Q: The target is a phage tail assembly chaperone-like domain-containing protein, with this sequence: MARPTQDDFAVFTTRPKISTRDNDESSPTFGQRVVRDFTDAEWDDAKASAQYEIDNWDEAQLGRIRGERDYLLQQSDWAINNDSPLSSADQASVTTWRQELRDLPTSEADVADIVIPACPVSGVVDR

The starting minibinder is: DVIRYGDITIYREGDRIVIDVGNYRITIYFYYNYVAVVVYDKDGKILEFVMMPRSDFEELVRRR

Predicted structure:
């Protein structure tokens, strides 16, 4: 998954319009969706928001990867337990895959290049 | 996955939903607090760029 840059966000080159619901009970357009140009302040805030997402992407991506890893490990625990119904060959394959999962968040890997490996045995996880 | 219906193609590209229809491309992107919709022409030029609060989009999706 590629790391985002400013080129991925239209806000850095183009003033957006905002679409919002009018929540002012005294307004003649109360309850209606209104569309107008961003103010300069709103545009600056949107650029800052996009830049924050770019600047924090590696940390956010690591969090997503760790969450998926932990989920897949938890969901596959039954497959390698003593009373597992899987064959010895399938249990060995799942064990190898589980070690690949545990190795994912290494300090040597570029976060953008991390790929969560698929489980090699069908029916062990829901993904 | 790619959804195809007539001349409409819908797919995910990273964190964006992309809709290709005729000579236009529409992208839907989820910012922290906003949903951004950008319309591009065949040459990649932005024709329209609208944002809405994320909560407004979520309420819209829930309604019939």
């Amino acid at each position: 998954m590629a790391r985002p840059t400013q080129d991925d966000f239209a806000v850095f080159t183009t003033r957006p319009k905002i679409s919002t619901r009018d929540n002012d009970e005294s307004s003649p357009t109360f309850g209606q969706r209104v569309v107008r140009d961003f103010t300069d302040a709103e545009w600056d805030d949107a650029k800052a928001s996009a830049q924050y997402e770019i600047d924090n992407w590696d940390e956010a991506q690591l969090g997503r990867i760790r969450g998926e890893r932990d989920y897949l490990l938890q969901q596959s625990d039954w497959a390698i337990n003593n009373d597992s119904p899987l064959s010895s060959a399938d249990q060995a394959s799942v064990t190898t895959w589980r070690q690949e999962l545990r190795d994912l968040p290494t300090s040597e890997a570029d976060v953008a290049d991390i790929v969560i490996p698929a489980c090699p045995v069908s029916g062990v996880v829901d993904r | 996955d790619v959804i195809r219906y007539g001349d409409i193609t819908i797919y995910r590209e990273g964190d964006r939903i992309v809709i290709d229809v005729g000579n236009y491309r529409i992208t839907i992107y989820f910012y922290y607090n906003y949903v951004a919709v950008v319309v591009y022409d065949k040459d990649g030029k932005i024709l329209e760029f609208v944002m809405m609060p994320r909560s407004d989009f979520e309420e819209l999706v829930r309604r019939r």

A: All structures and outcomes here are predictions from modeled interfaces, not measurements.

Q: The first step substitutes D15Y and M51A in the binder. What happens?

A: The pair is predicted to stabilize the complex and becomes the parent. Loop residue D15 sat near the like charge of target E53, whereas tyrosine lies against target P4, D8 and F9. On the binder's last strand, A51 gives up methionine's contact with target P16 but keeps target F38 and the backbone hydrogen bonds to target K17 and S19. Either substitution could be responsible.

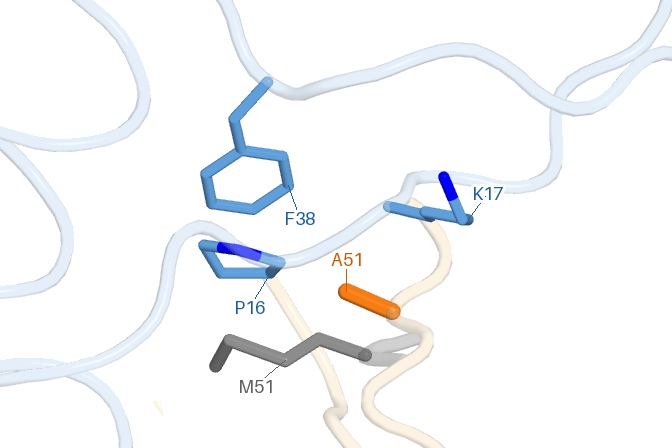
M51A near target P16, K17 and F38, with the old side chain gray, the new one orange and target residues blue. In every panel, a dashed line is a polar contact in that particular model; the description keeps to bonds found in a majority of the models.

Q: What about Y15D with Y31F?

A: The prediction is essentially unchanged, so the parent stays. D15 again faces target E53, and loop residue F31 keeps target S49 but loses A50. Binder R16 picks up target F9 and a salt bridge to E53, which may compensate. The result also hints that M51A contributed to the earlier gain.

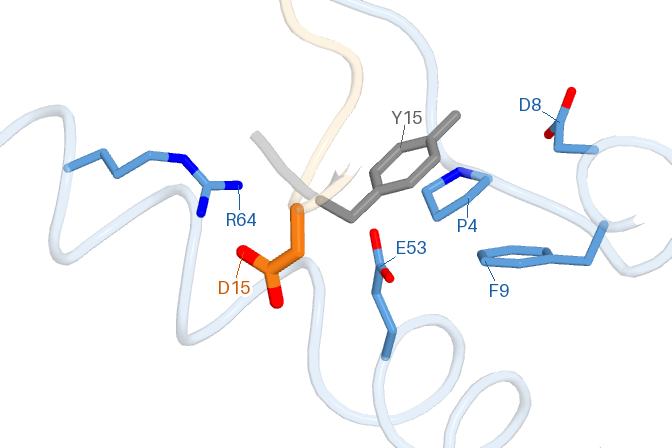
Y15D with target P4, D8, F9, E53 and R64.

Q: And Y15F, Y31N and D56L?

A: This variant underperforms in silico and is dropped. F15 shifts to target E53 and R64, while N31 only grazes target S49. In the binder's helix, L56 meets target T20 but cannot keep aspartate's salt bridge to target R33. Any of these losses could matter.

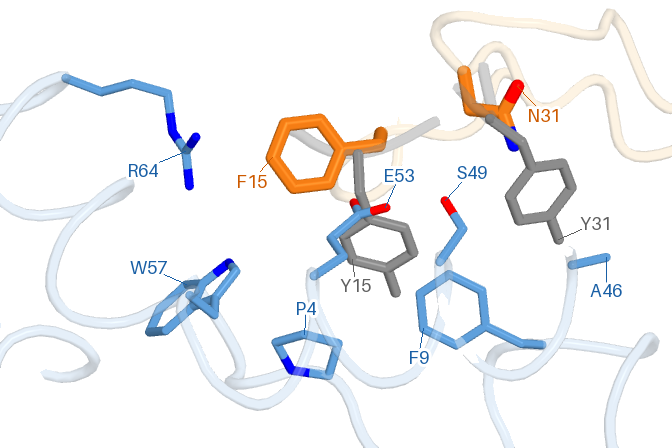
Y15F and Y31N among target P4, F9, A46, S49, E53, W57 and R64.

Q: How do R16A and Y34N fare?

A: They leave predicted stability about level and are not kept. Binder R16 only brushed target D8, so alanine forfeits little. Strand residue N34 retains target F38 while losing tyrosine's contacts with target I18 and E42, suggesting that the large ring is dispensable.

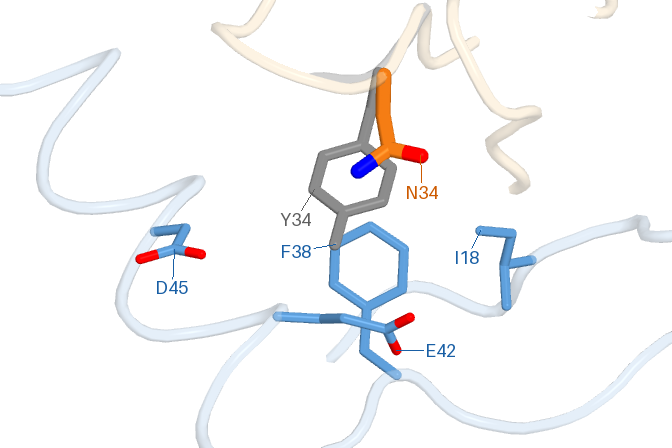
Y34N beside target I18, F38, E42 and D45.

Q: What follows from Y32L and A51N?

A: They are predicted to destabilize the complex sharply, and the parent stands. Loop residue 32 loses its backbone hydrogen bond to target S49, and neighboring binder Y31 loses target S49 and A50. N51 keeps the strand pairing and even adds a hydrogen bond to target K17's backbone. The loosened loop may be the cost, though burying a polar amide could also hurt.

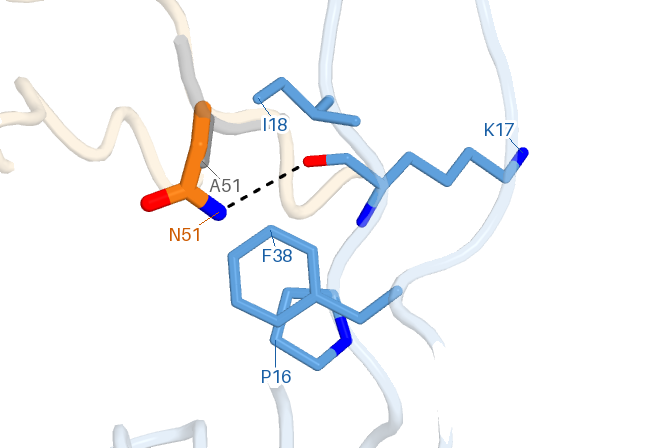
A51N near target P16, K17, I18 and F38.

Q: Next come Y34P and V38I, on the same binder strand.

A: In silico they underperform badly and are discarded. P34 loses target I18, F38 and E42, and I38 hardly reaches target A10, which valine rested against. Since asparagine was tolerated at 34, proline may be distorting the strand, but V38I could share the blame.

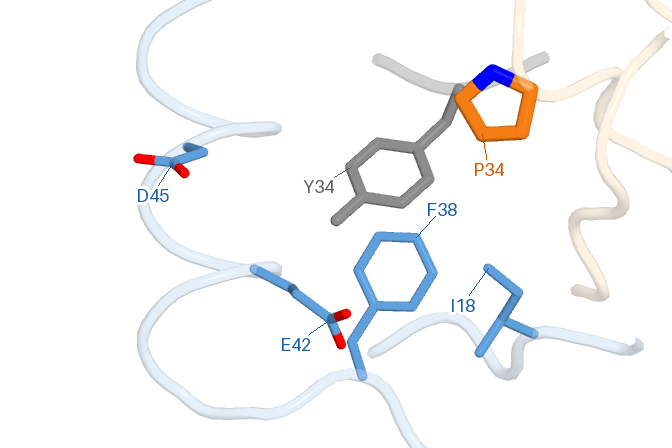
Y34P with target I18, F38, E42 and D45.

Q: What do F49L and D56E do?

A: Together they outperform the parent in silico and are carried forward. Like phenylalanine, L49 covers target A10, V11, T14 and P16 and pairs its backbone with target K17. E56 keeps the salt bridge to target R33 and adds a hydrogen bond to target R21's backbone, plausibly through its longer reach. Binder Y31 also regains target F9. Neither substitution is tested alone.

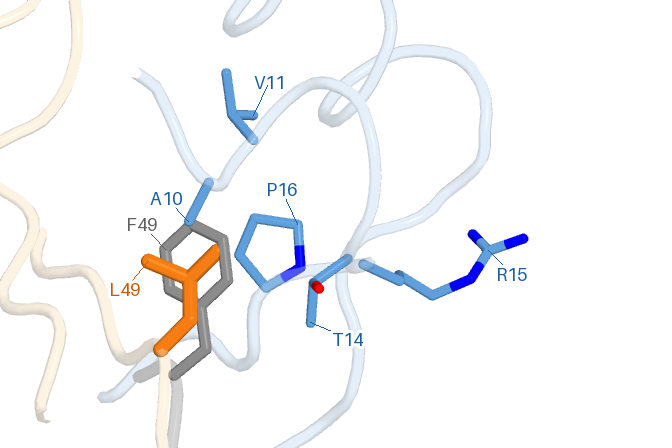
F49L against target A10, V11, T14, R15 and P16.

Q: Now Y32K, Y34H and R63E?

A: These are predicted to stabilize the complex, giving a new parent. K32 preserves the backbone hydrogen bond to target S49, H34 keeps only target F38, and position 63 has no lasting target contact before or after. The contacts do not explain the gain.

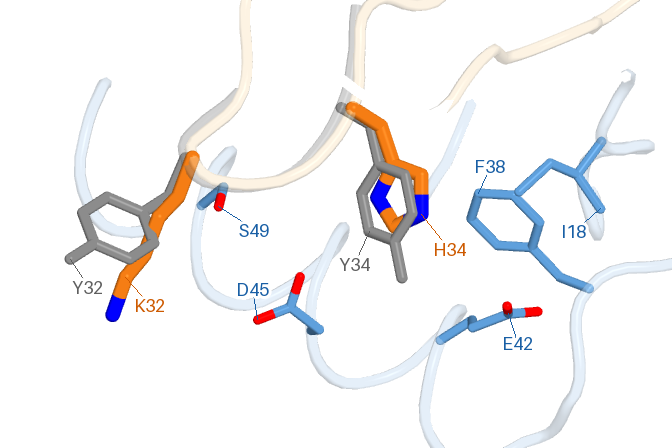
Y34H and Y32K near target I18, F38, E42, D45 and S49.

Q: How about I3L, E13D and P53K?

A: Little changes in silico, so the parent is retained. Binder position 3 stays off the interface, and D13 touches target M1 as glutamate did. K53 only skims target I18 and T20, where proline sat snugly, but a new hydrogen bond from binder E56 to target T20 may offset that.

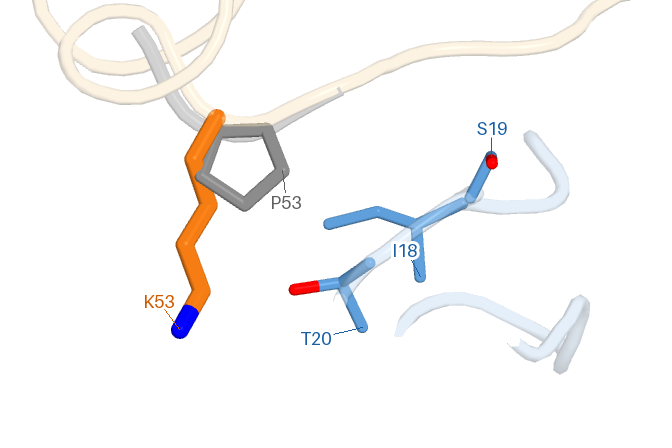
P53K beside target I18, S19 and T20.

Q: And G14A, A51V and P53I?

A: The trio underperforms severely in silico and is rejected. No reliable bound arrangement emerges, so there are no new contacts to read. Branched valine might crowd the strand pairing that A51 made near target F38, or the binder's loop might need glycine's flexibility at 14. Isoleucine's effect at 53 cannot be separated from these.

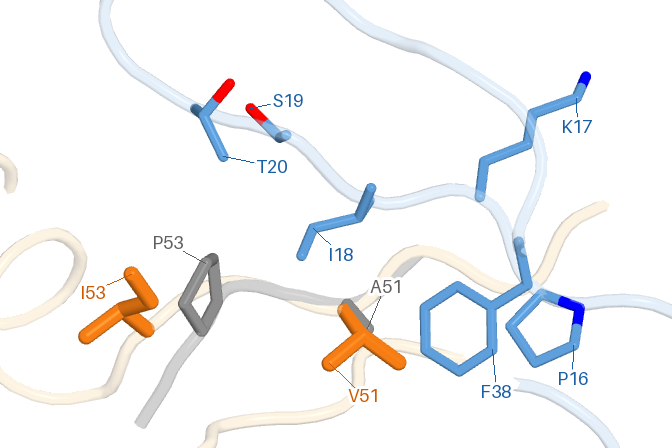
A51V and P53I with target P16, K17, I18, S19, T20 and F38.

Q: What comes of Y29I with V50T?

A: A large destabilization is predicted, and neither is kept. Strand residue Y29 hydrogen-bonded to target D8's backbone and lay against target F9. Isoleucine does neither, and binder Y15 also leaves target P4, D8 and F9. T50's closer contact with target K17 apparently cannot make up for this.

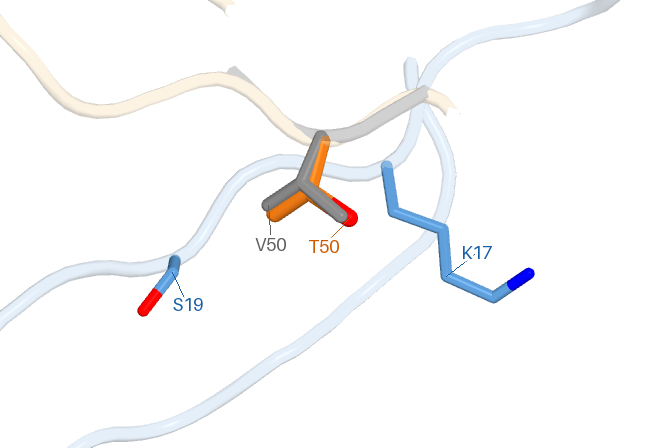
V50T near target K17 and S19.

Q: Consider L49Q, M52L and E56D.

A: The result roughly matches the parent in silico, and the parent remains. Q49 loses target V11 but keeps A10, P16 and the K17 pairing, and hydrogen-bonds to target T14's backbone, so this site seems to accept a polar group. Position 52 stays peripheral. D56 loses target T20 and R21 yet keeps the R33 salt bridge.

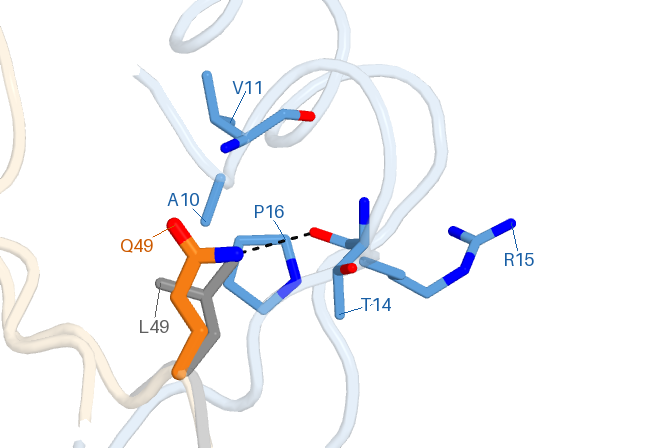
L49Q among target A10, V11, T14, R15 and P16.

Q: What about Y15L and Y29T?

A: They underperform by a wide margin in silico and are set aside. L15 leaves target P4, D8 and F9, holding only E53. T29 still touches target F9 but loses the hydrogen bond to D8, probably being too short. Both replacements of Y29 lose that bond, though each comes with another substitution.

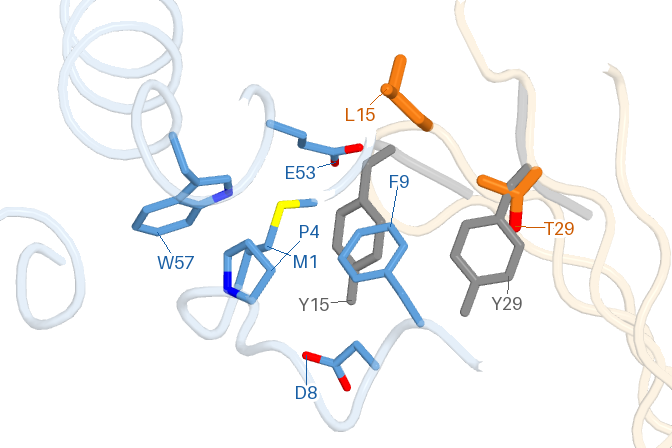
Y15L and Y29T with target M1, P4, D8, F9, E53 and W57.

Q: And R16V with K32A?

A: Strong destabilization is predicted, so the parent holds. V16 loses arginine's hydrogen bond to target D8's backbone, and A32 loses the backbone bond to target S49. Alanine at 16 was tolerated in an earlier parent, so suspicion falls on K32A or on valine's branching, without settling which.

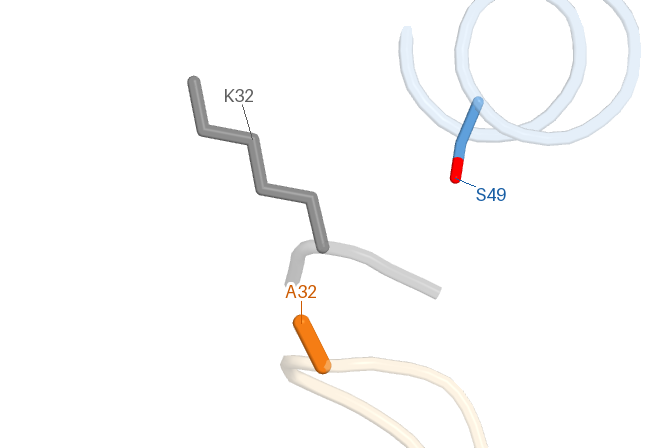
K32A beside target S49.

Q: How do D1Q, E13I and E48D compare?

A: They fall far short of the parent in silico and are not adopted. Neutral Q1 loses the salt bridge to target R127, I13 only brushes target M1, and binder Y15 slips off target P4, D8 and F9. D48 gains a salt bridge to target K17, apparently too little to compensate.

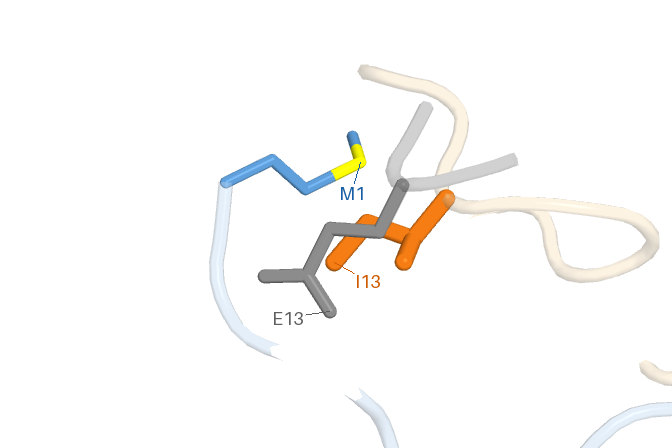
E13I near target M1.

Q: What happens with K32E and A51L?

A: The pair is predicted to destabilize the complex greatly and is dropped. E32 loses the backbone bond to target S49, and its charge may be unwelcome near target D45. L51 keeps the strand pairing but loses target F38, perhaps because it fits poorly. Binder Y15 again leaves target P4, D8 and F9.

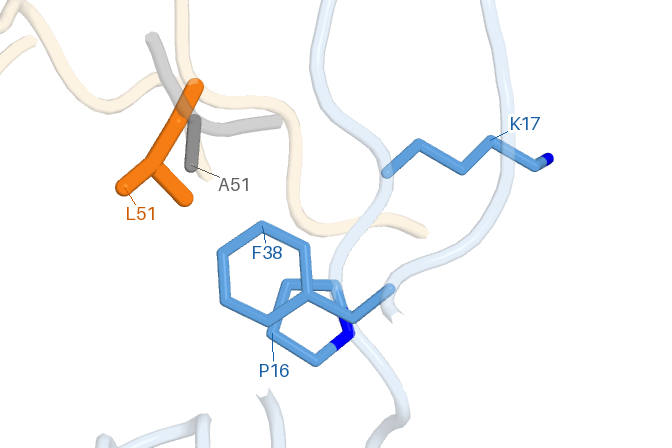
A51L with target P16, K17 and F38.

Q: Which design is best overall?

A: The parent from step eight, carrying D15Y, Y32K, Y34H, F49L, M51A, D56E and R63E, far outperforms the start in silico and has a confidently modeled interface: DVIRYGDITIYREGYRIVIDVGNYRITIYFYKNHVAVVVYDKDGKILELVAMPRSEFEELVRER

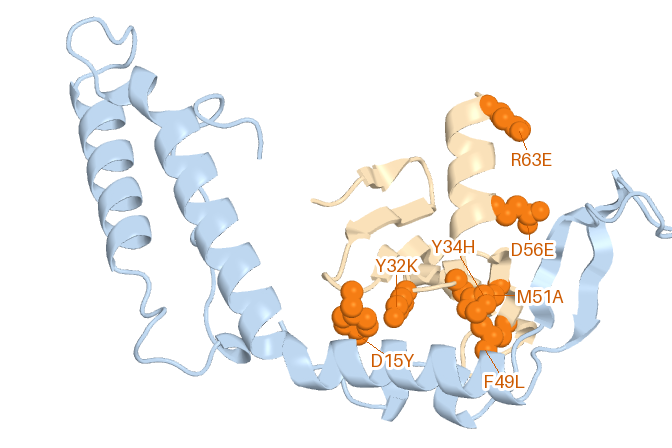
The final complex, with the target pale blue, the binder pale orange and side chains that differ from the start as orange spheres.

Q: What does this target want from a binder?

A: The predictions favor a strand whose positions 49 and 51 pair with the backbone of target K17 and S19. Leucine suits 49, over target A10, V11, T14 and P16, with glutamine tolerated. Alanine suits 51, beside target F38. An acid at 56 pairs with target R33.

Around target D8 and F9, they favor tyrosine at 29, supported by tyrosines at 15 and 31, although aspartate at 15 with phenylalanine at 31 scores similarly. Lysine or tyrosine at 32 preserves the backbone bond to target S49, and histidine, tyrosine or asparagine at 34 reaches target F38. The best design also keeps binder D1 paired with target R127.

The predictions disfavor asparagine, valine or leucine at 51, leucine, alanine or glutamate at 32, shorter side chains at 29, and proline at 34. Because substitutions always come in groups, each preference remains an inference.